# Changes to a nanobody against a bacterial rhodanese domain-containing protein

The target was a rhodanese domain-containing protein from bacteria.

Target sequence: MATPVMAHDSAKAKEFFEAKMAFTTGPVELERMMKNKEVNVVDVRAAEDYAEGHIPGAVSLPKDQWAGLKGLRKDKVNVLYCYSQVCHLAATAAVQFAGQGYPIMELEGGWRWWKDDGFDVEK

Starting nanobody, numbered sequentially along the chain: QVQLQESGGGLVQAGGSLRLSCKASGIDTSDLRMTWYRQAPGKERELVALIFGLPSPMTVDSVKGRFTISRDNVQNTVYLEMNNLKPEDTAVYYCNANEKYTADSYWGQGTQVTVSS

A model of the two together, with the target as the first chain:
């Protein structure tokens, strides 16, 4: 029943939104970082959805393969994405991979925003 | 005109320390993602450390515990404290500033760090 007390705690809210800005990126910034080879893009959607279309150069790392950490890099920021802005799968993966010492960001908007905004795709 | 100016590189013996600075002009870095990269000959540029807002600054595992990134917003300067240096840390170190709203990216000229055994 209780509304989380955190919503009324201004200091905690500030910390959360600062972290959000630090650990997220958008499509325009991601595209530039990709062209400069600064990041490793990681698709945590189902493998069959990856096969139908994904962000160019993205590594396929669906949930059943997270324990293996295949394709993650410790020398680049790994930018994770899932289906959409409201898909929590990428954030769940980020908790796990950051806990293993990987540099992590999440792409806001996920696959849907990337595709719908007309950025390059790969099949 | 935006400029990032790295300094503090040089030759140092293994086990030694250096402090790199990245002084910015023409842009306020307090709200930017500031990143140190390094590039050794024949290798891709690699992430070393970044700072943005308040979660704690991040460093990559290969330098964790040895390097620390920090920011002085009064001086508009970002630092990389490098301790217990190893020959594999030899590289040109670059400072980078990313502006989220415009997605503009700025780079310094680089400063050479050479660690002798």

The structures and binding outcomes described here were all computed, and none was measured.

Mutant 1. P55I, in the nanobody's CDR2, was predicted to stabilize the complex. Pro55 had touched only Ala19 in a target helix, whereas Ile55 also reached Glu18 and Phe23. The larger, branched side chain probably covered more of the helix's nonpolar surface. This mutant became the incumbent, the best design so far and the basis for the next change.

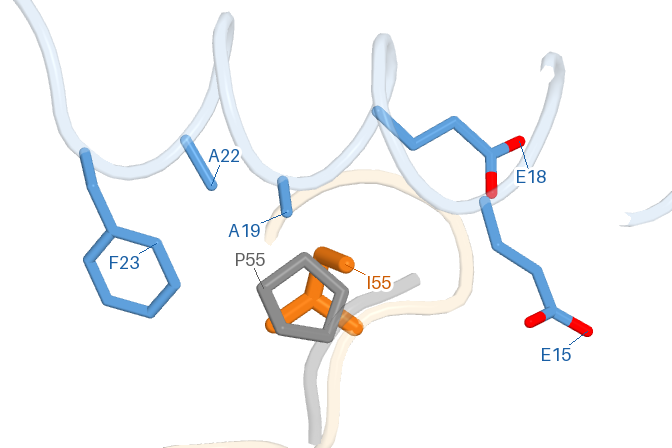
P55I, with the old side chain in gray, the new one in orange, and target residues including Glu18, Ala19 and Phe23 in blue. In every panel, a dashed line is a polar contact in that particular model; the text goes by what most predictions agree on, which may be fewer bonds.

Mutant 2. N98G, in CDR3, gave higher predicted affinity and was kept. Asn98 had hydrogen-bonded to target Arg32, which glycine hardly contacted. However, the backbone of nanobody Glu99 now bonded to Arg32, and framework Tyr37 to target Glu38. Some packing was lost, including Ile55 against target Phe23, although Ile55 gained Glu15. Removing the side chain may have let the loop settle better around Arg32.

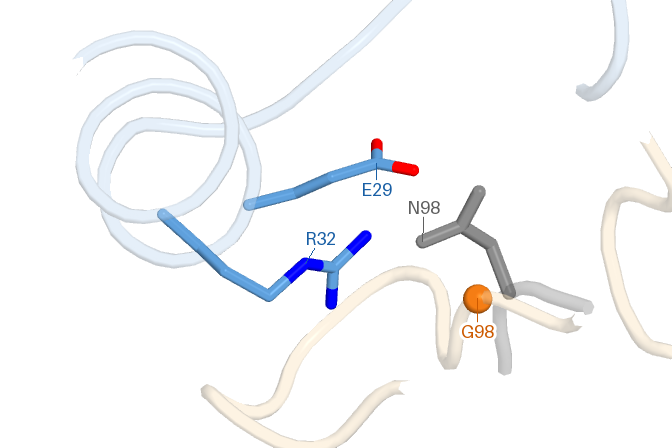
N98G beside target Glu29 and Arg32.

Mutant 3. With S56H, in CDR2, predicted binding was improved. Serine had met only target Phe23, while histidine lay against Glu18, Ala19, Ala22 and Phe23. Its ring plausibly suited the shallow surface left by the small alanines. Nanobody Leu50 also gained contact with target Met105, while Ile55 left Glu15. The incumbent now carried P55I+N98G+S56H.

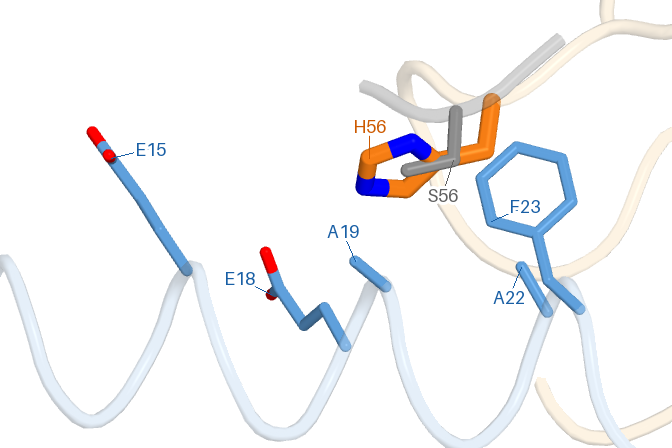
S56H with target Glu18, Ala19, Ala22 and Phe23.

Mutant 4. D104W, in CDR3, was predicted to be deleterious. Both residues hydrogen-bonded to target Arg32 through their backbone, so the large indole added no contact, and nanobody Lys100 stopped packing against target Glu29. Giving up a negative charge near the arginine may also have cost something. Asp104 stayed.

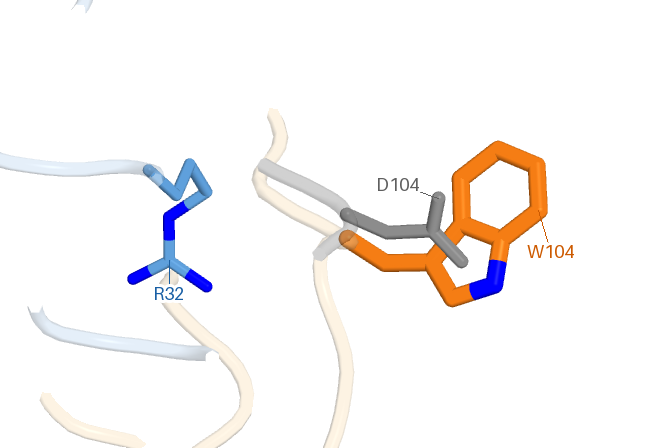
D104W next to target Arg32.

Mutant 5. F52R, in CDR2, was predicted to destabilize the complex severely and was discarded. Phe52 had rested on Met21 and Ala22 of the target helix, but with arginine no reliable binding arrangement emerged. There were therefore no new contacts to inspect, though a charged group would be expected to suit this hydrophobic patch poorly.

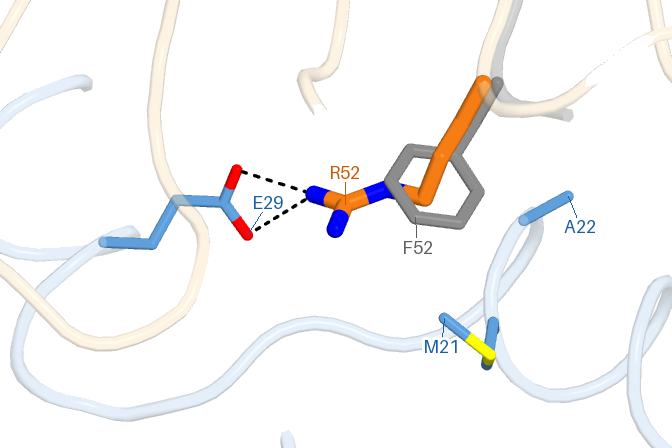
F52R with target Met21, Ala22 and Glu29.

Mutant 6. M58F, in CDR2, lowered the predicted affinity. Methionine had touched both Phe23 and Pro103 of the target, and phenylalanine kept only Pro103. Nanobody Leu50, His56 and Lys100 also lost their packing against target Met105, Phe23 and Glu29, respectively. The rigid ring may have fitted this arrangement less well than flexible methionine, which was retained.

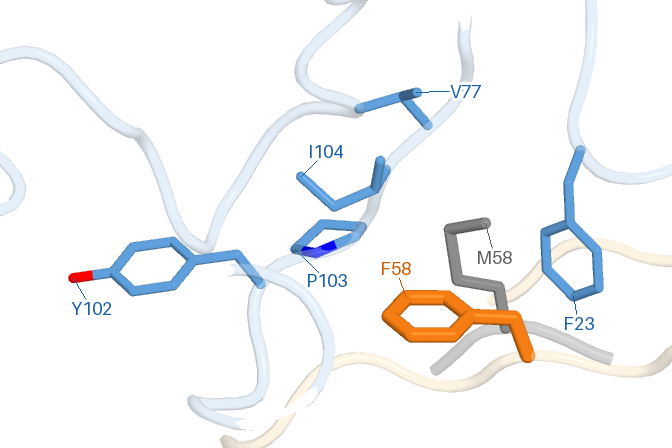
M58F near target Phe23 and Pro103.

Mutant 7. G53Y, also in CDR2, was computed to be unfavorable. Glycine had made no lasting contact, whereas tyrosine leaned on target Glu18 and Met21, and nanobody Ile55 gained Glu18 too. In exchange, nanobody Leu50, Met58 and Lys100 lost packing against target Met105, Phe23 and Glu29. The added bulk seemed to disturb more than it supplied, and the incumbent stood.

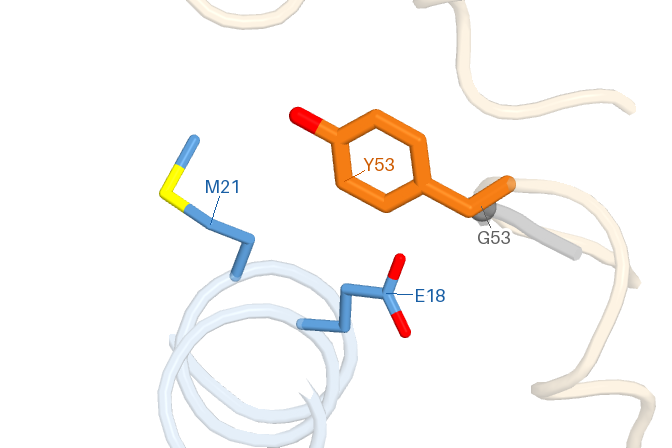
G53Y beside target Glu18 and Met21.

Mutant 8. For K100R, in CDR3, predicted binding was reduced. Arginine preserved lysine's hydrogen bonds to the target backbone at Met21 and Thr24, its packing on Met21 and its salt bridge with Glu29, but no longer packed against Glu29. Nanobody Tyr101 lost target Met21, while Ile55 regained Glu15. The slimmer lysine, which stayed, probably fitted this site better than a broad guanidinium group of the same charge.

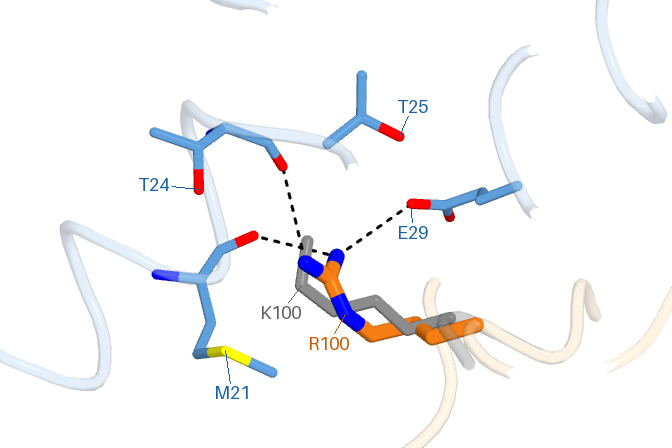
K100R among target Met21, Thr24, Thr25 and Glu29.

Mutant 9. G98L, in CDR3, was predicted to be strongly deleterious and was dropped. Glycine had only grazed target Arg32, yet with leucine the nanobody could not be placed on the target with confidence. This suggested that the loop needed either the free space or the backbone flexibility that glycine provided.

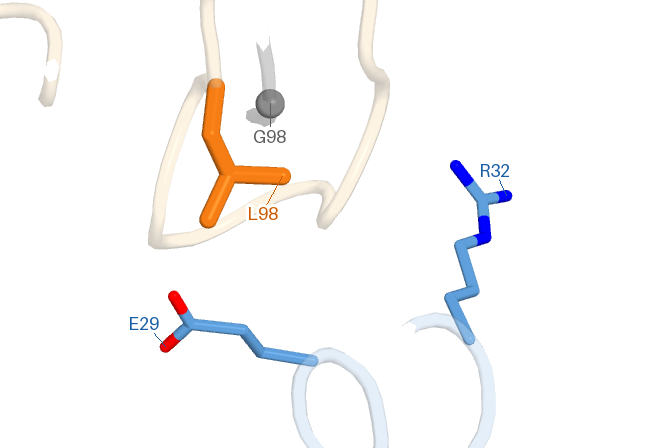
G98L near target Glu29 and Arg32.

Mutant 10. G98T gave a much lower predicted affinity. Unlike glycine, threonine packed against target Glu29 and hydrogen-bonded to Arg32, and nanobody Ala103 gained contacts with Val28, Glu29 and Arg32. However, nanobody Arg33 and His56 both lost target Ala22, and Leu50 lost Met105. Asparagine, leucine and threonine had all fared worse than glycine, suggesting that a side chain here hindered the wider fit even when it made contacts of its own. Gly98 remained.

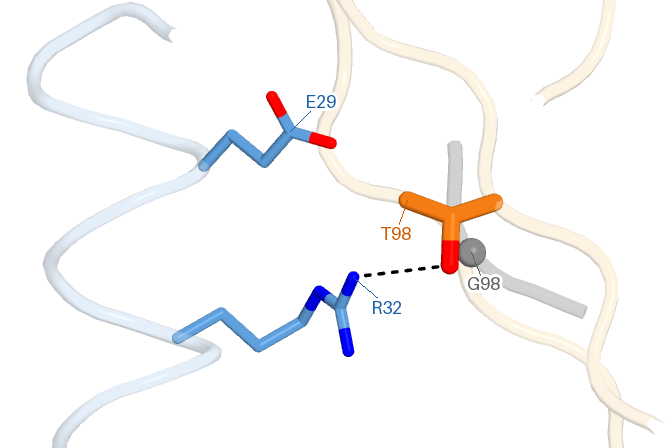
G98T with target Glu29 and Arg32.

Mutant 11. E99K, in CDR3, was computed to be favorable. Position 99 made the same backbone hydrogen bond to target Arg32 before and after, so the differences lay elsewhere. Nanobody Tyr101 gained hydrogen bonds to target Thr24 and Glu29 and packed against Thr25, while nanobody Arg33 gave up its bonds to Ala22 and Thr24 and its salt bridge with Glu29. The charge reversal may have repositioned the loop, or suited the nearby acidic Glu29. Lys99 joined the incumbent.

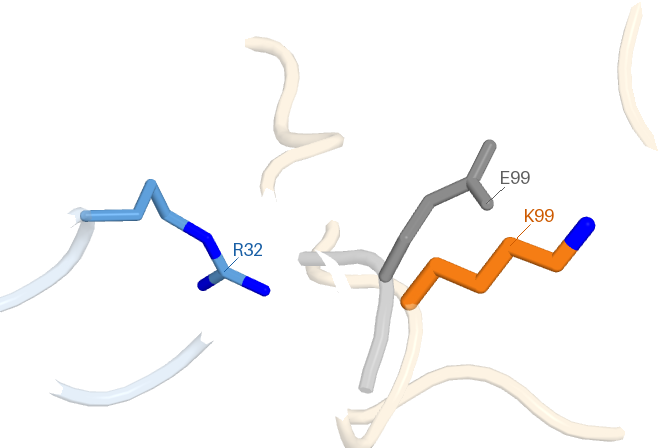
E99K next to target Arg32.

Mutant 12. K100R, now alongside Lys99, was predicted to destabilize the complex. Arginine kept the hydrogen bonds to the target backbone and the Glu29 salt bridge, but traded packing on Glu29 for packing on Met21. Nanobody Arg33 recovered its links to target Thr24 and Glu29, which evidently did not compensate. Lysine was retained, its close fit against Glu29 being a plausible advantage in both backgrounds.

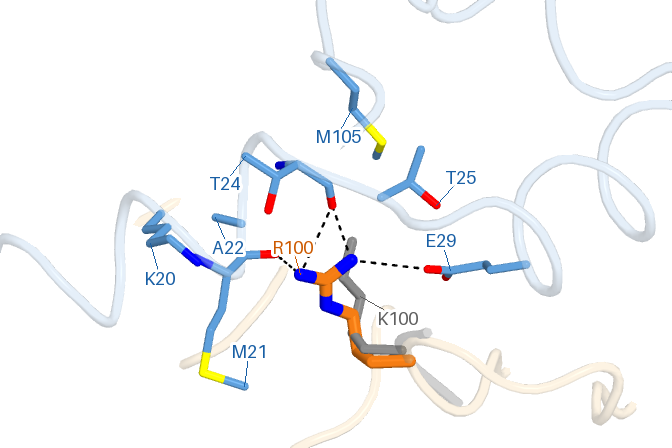
K100R with target Met21, Thr24 and Glu29.

Mutant 13. H56F, in CDR2, left predicted binding essentially unchanged. Histidine lay on target Glu18, Ala19 and Ala22 in this incumbent, and phenylalanine covered these and added Phe23. Since histidine had outdone serine and phenylalanine matched it, a flat ring seemed to matter more than polarity. His56 stayed.

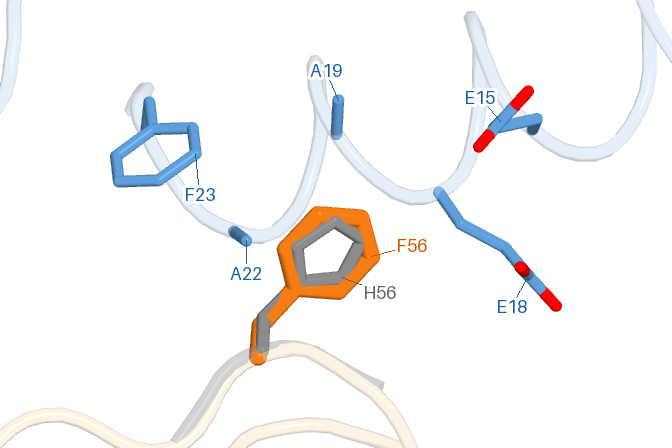
H56F with target Glu18, Ala19, Ala22 and Phe23.

Mutant 14. F52R, made on the Lys99 incumbent, was computed to be highly unfavorable. Phenylalanine had still been packed against target Met21 and Ala22, and arginine once more yielded no dependable model of the complex. The repeated result supported the idea that this patch needed a hydrophobic partner, and Phe52 was kept.

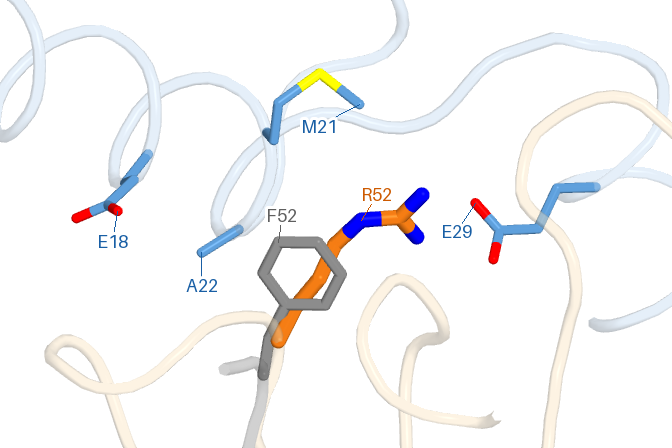
F52R near target Glu18, Met21, Ala22 and Glu29.

Mutant 15. M58F was predicted to be neutral in the Lys99 background. Both side chains touched only target Pro103, and nanobody Lys100 gained packing against target Met21. Methionine no longer reached target Phe23 in this incumbent, so the swap may have had less to disrupt than in mutant 6. With no clear gain, Met58 remained.

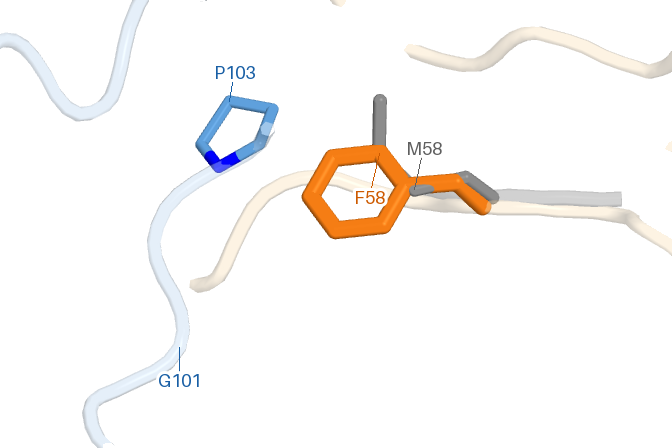
M58F beside target Gly101 and Pro103.

Mutant 16. S105D, in CDR3, reduced predicted binding. Aspartate kept serine's packing against target Arg32 and added a hydrogen bond to Asn36, and nanobody Arg33 regained Ala22, Thr24 and Glu29. In the framework, however, Glu44 lost its salt bridge with target Arg73 and Arg45 its hydrogen bond to the Asn36 backbone, while Glu46 moved away from the like-charged Asp75. The lost framework bonds may have outweighed the gains, and Ser105 stayed.

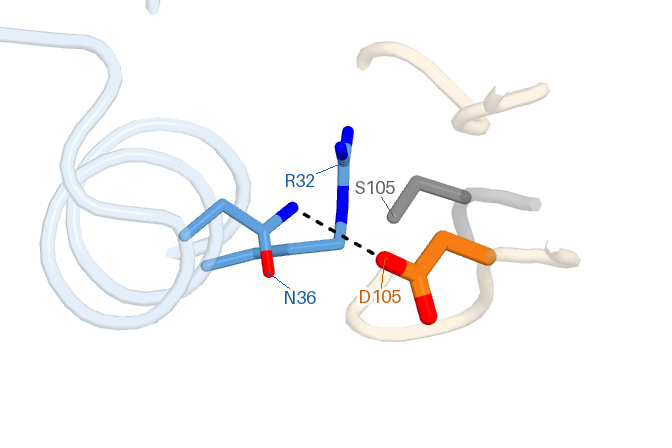
S105D with target Arg32 and Asn36.

The best design carried P55I+N98G+S56H+E99K. Its interface was modelled with confidence, and its predicted binding was greatly improved over that of the starting nanobody.

Final sequence: QVQLQESGGGLVQAGGSLRLSCKASGIDTSDLRMTWYRQAPGKERELVALIFGLIHPMTVDSVKGRFTISRDNVQNTVYLEMNNLKPEDTAVYYCNAGKKYTADSYWGQGTQVTVSS

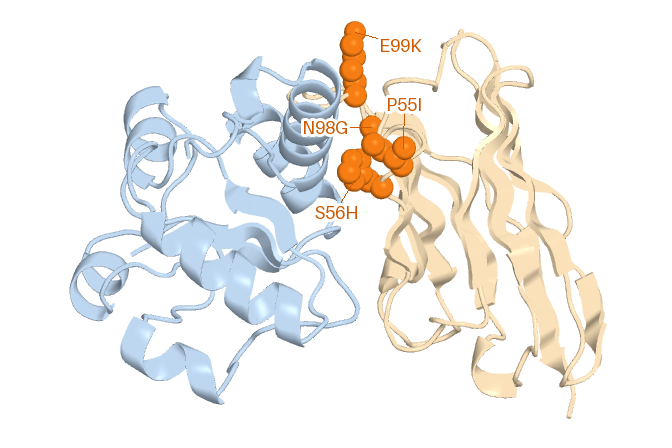
The final complex, with the target in pale blue, the nanobody in pale orange and the side chains that differ from the start as orange spheres.

Against the target helix running from Glu18 to Phe23, the predictions favored nonpolar coverage from CDR2: phenylalanine at 52 on Met21 and Ala22, and a histidine or phenylalanine ring at 56. Isoleucine was preferred to proline at 55, although its early contacts did not persist. Position 58 needed nothing larger than methionine against target Pro103.

In CDR3, they favored glycine at 98 and lysines at 99 and 100. Lys100 paired with target Glu29 and bonded to the backbone of Met21 and Thr24, with Tyr101 alongside. Target Arg32 was held largely by the nanobody backbone at 99, 102 and 104.

The rest of the modelled interface was not varied. Nanobody Arg33, Tyr37 and Trp107 met target Glu38, Glu44 and Asp61 paired with target Arg73 and Lys74, and Leu47 lay against Lys76 and Pro103.

The predictions argued most strongly against arginine at 52 and leucine or threonine at 98, and also against tyrosine at 53, arginine at 100, tryptophan at 104 and aspartate at 105. Overall, they favored changes that suited the whole interface over those that added a local contact at the expense of others.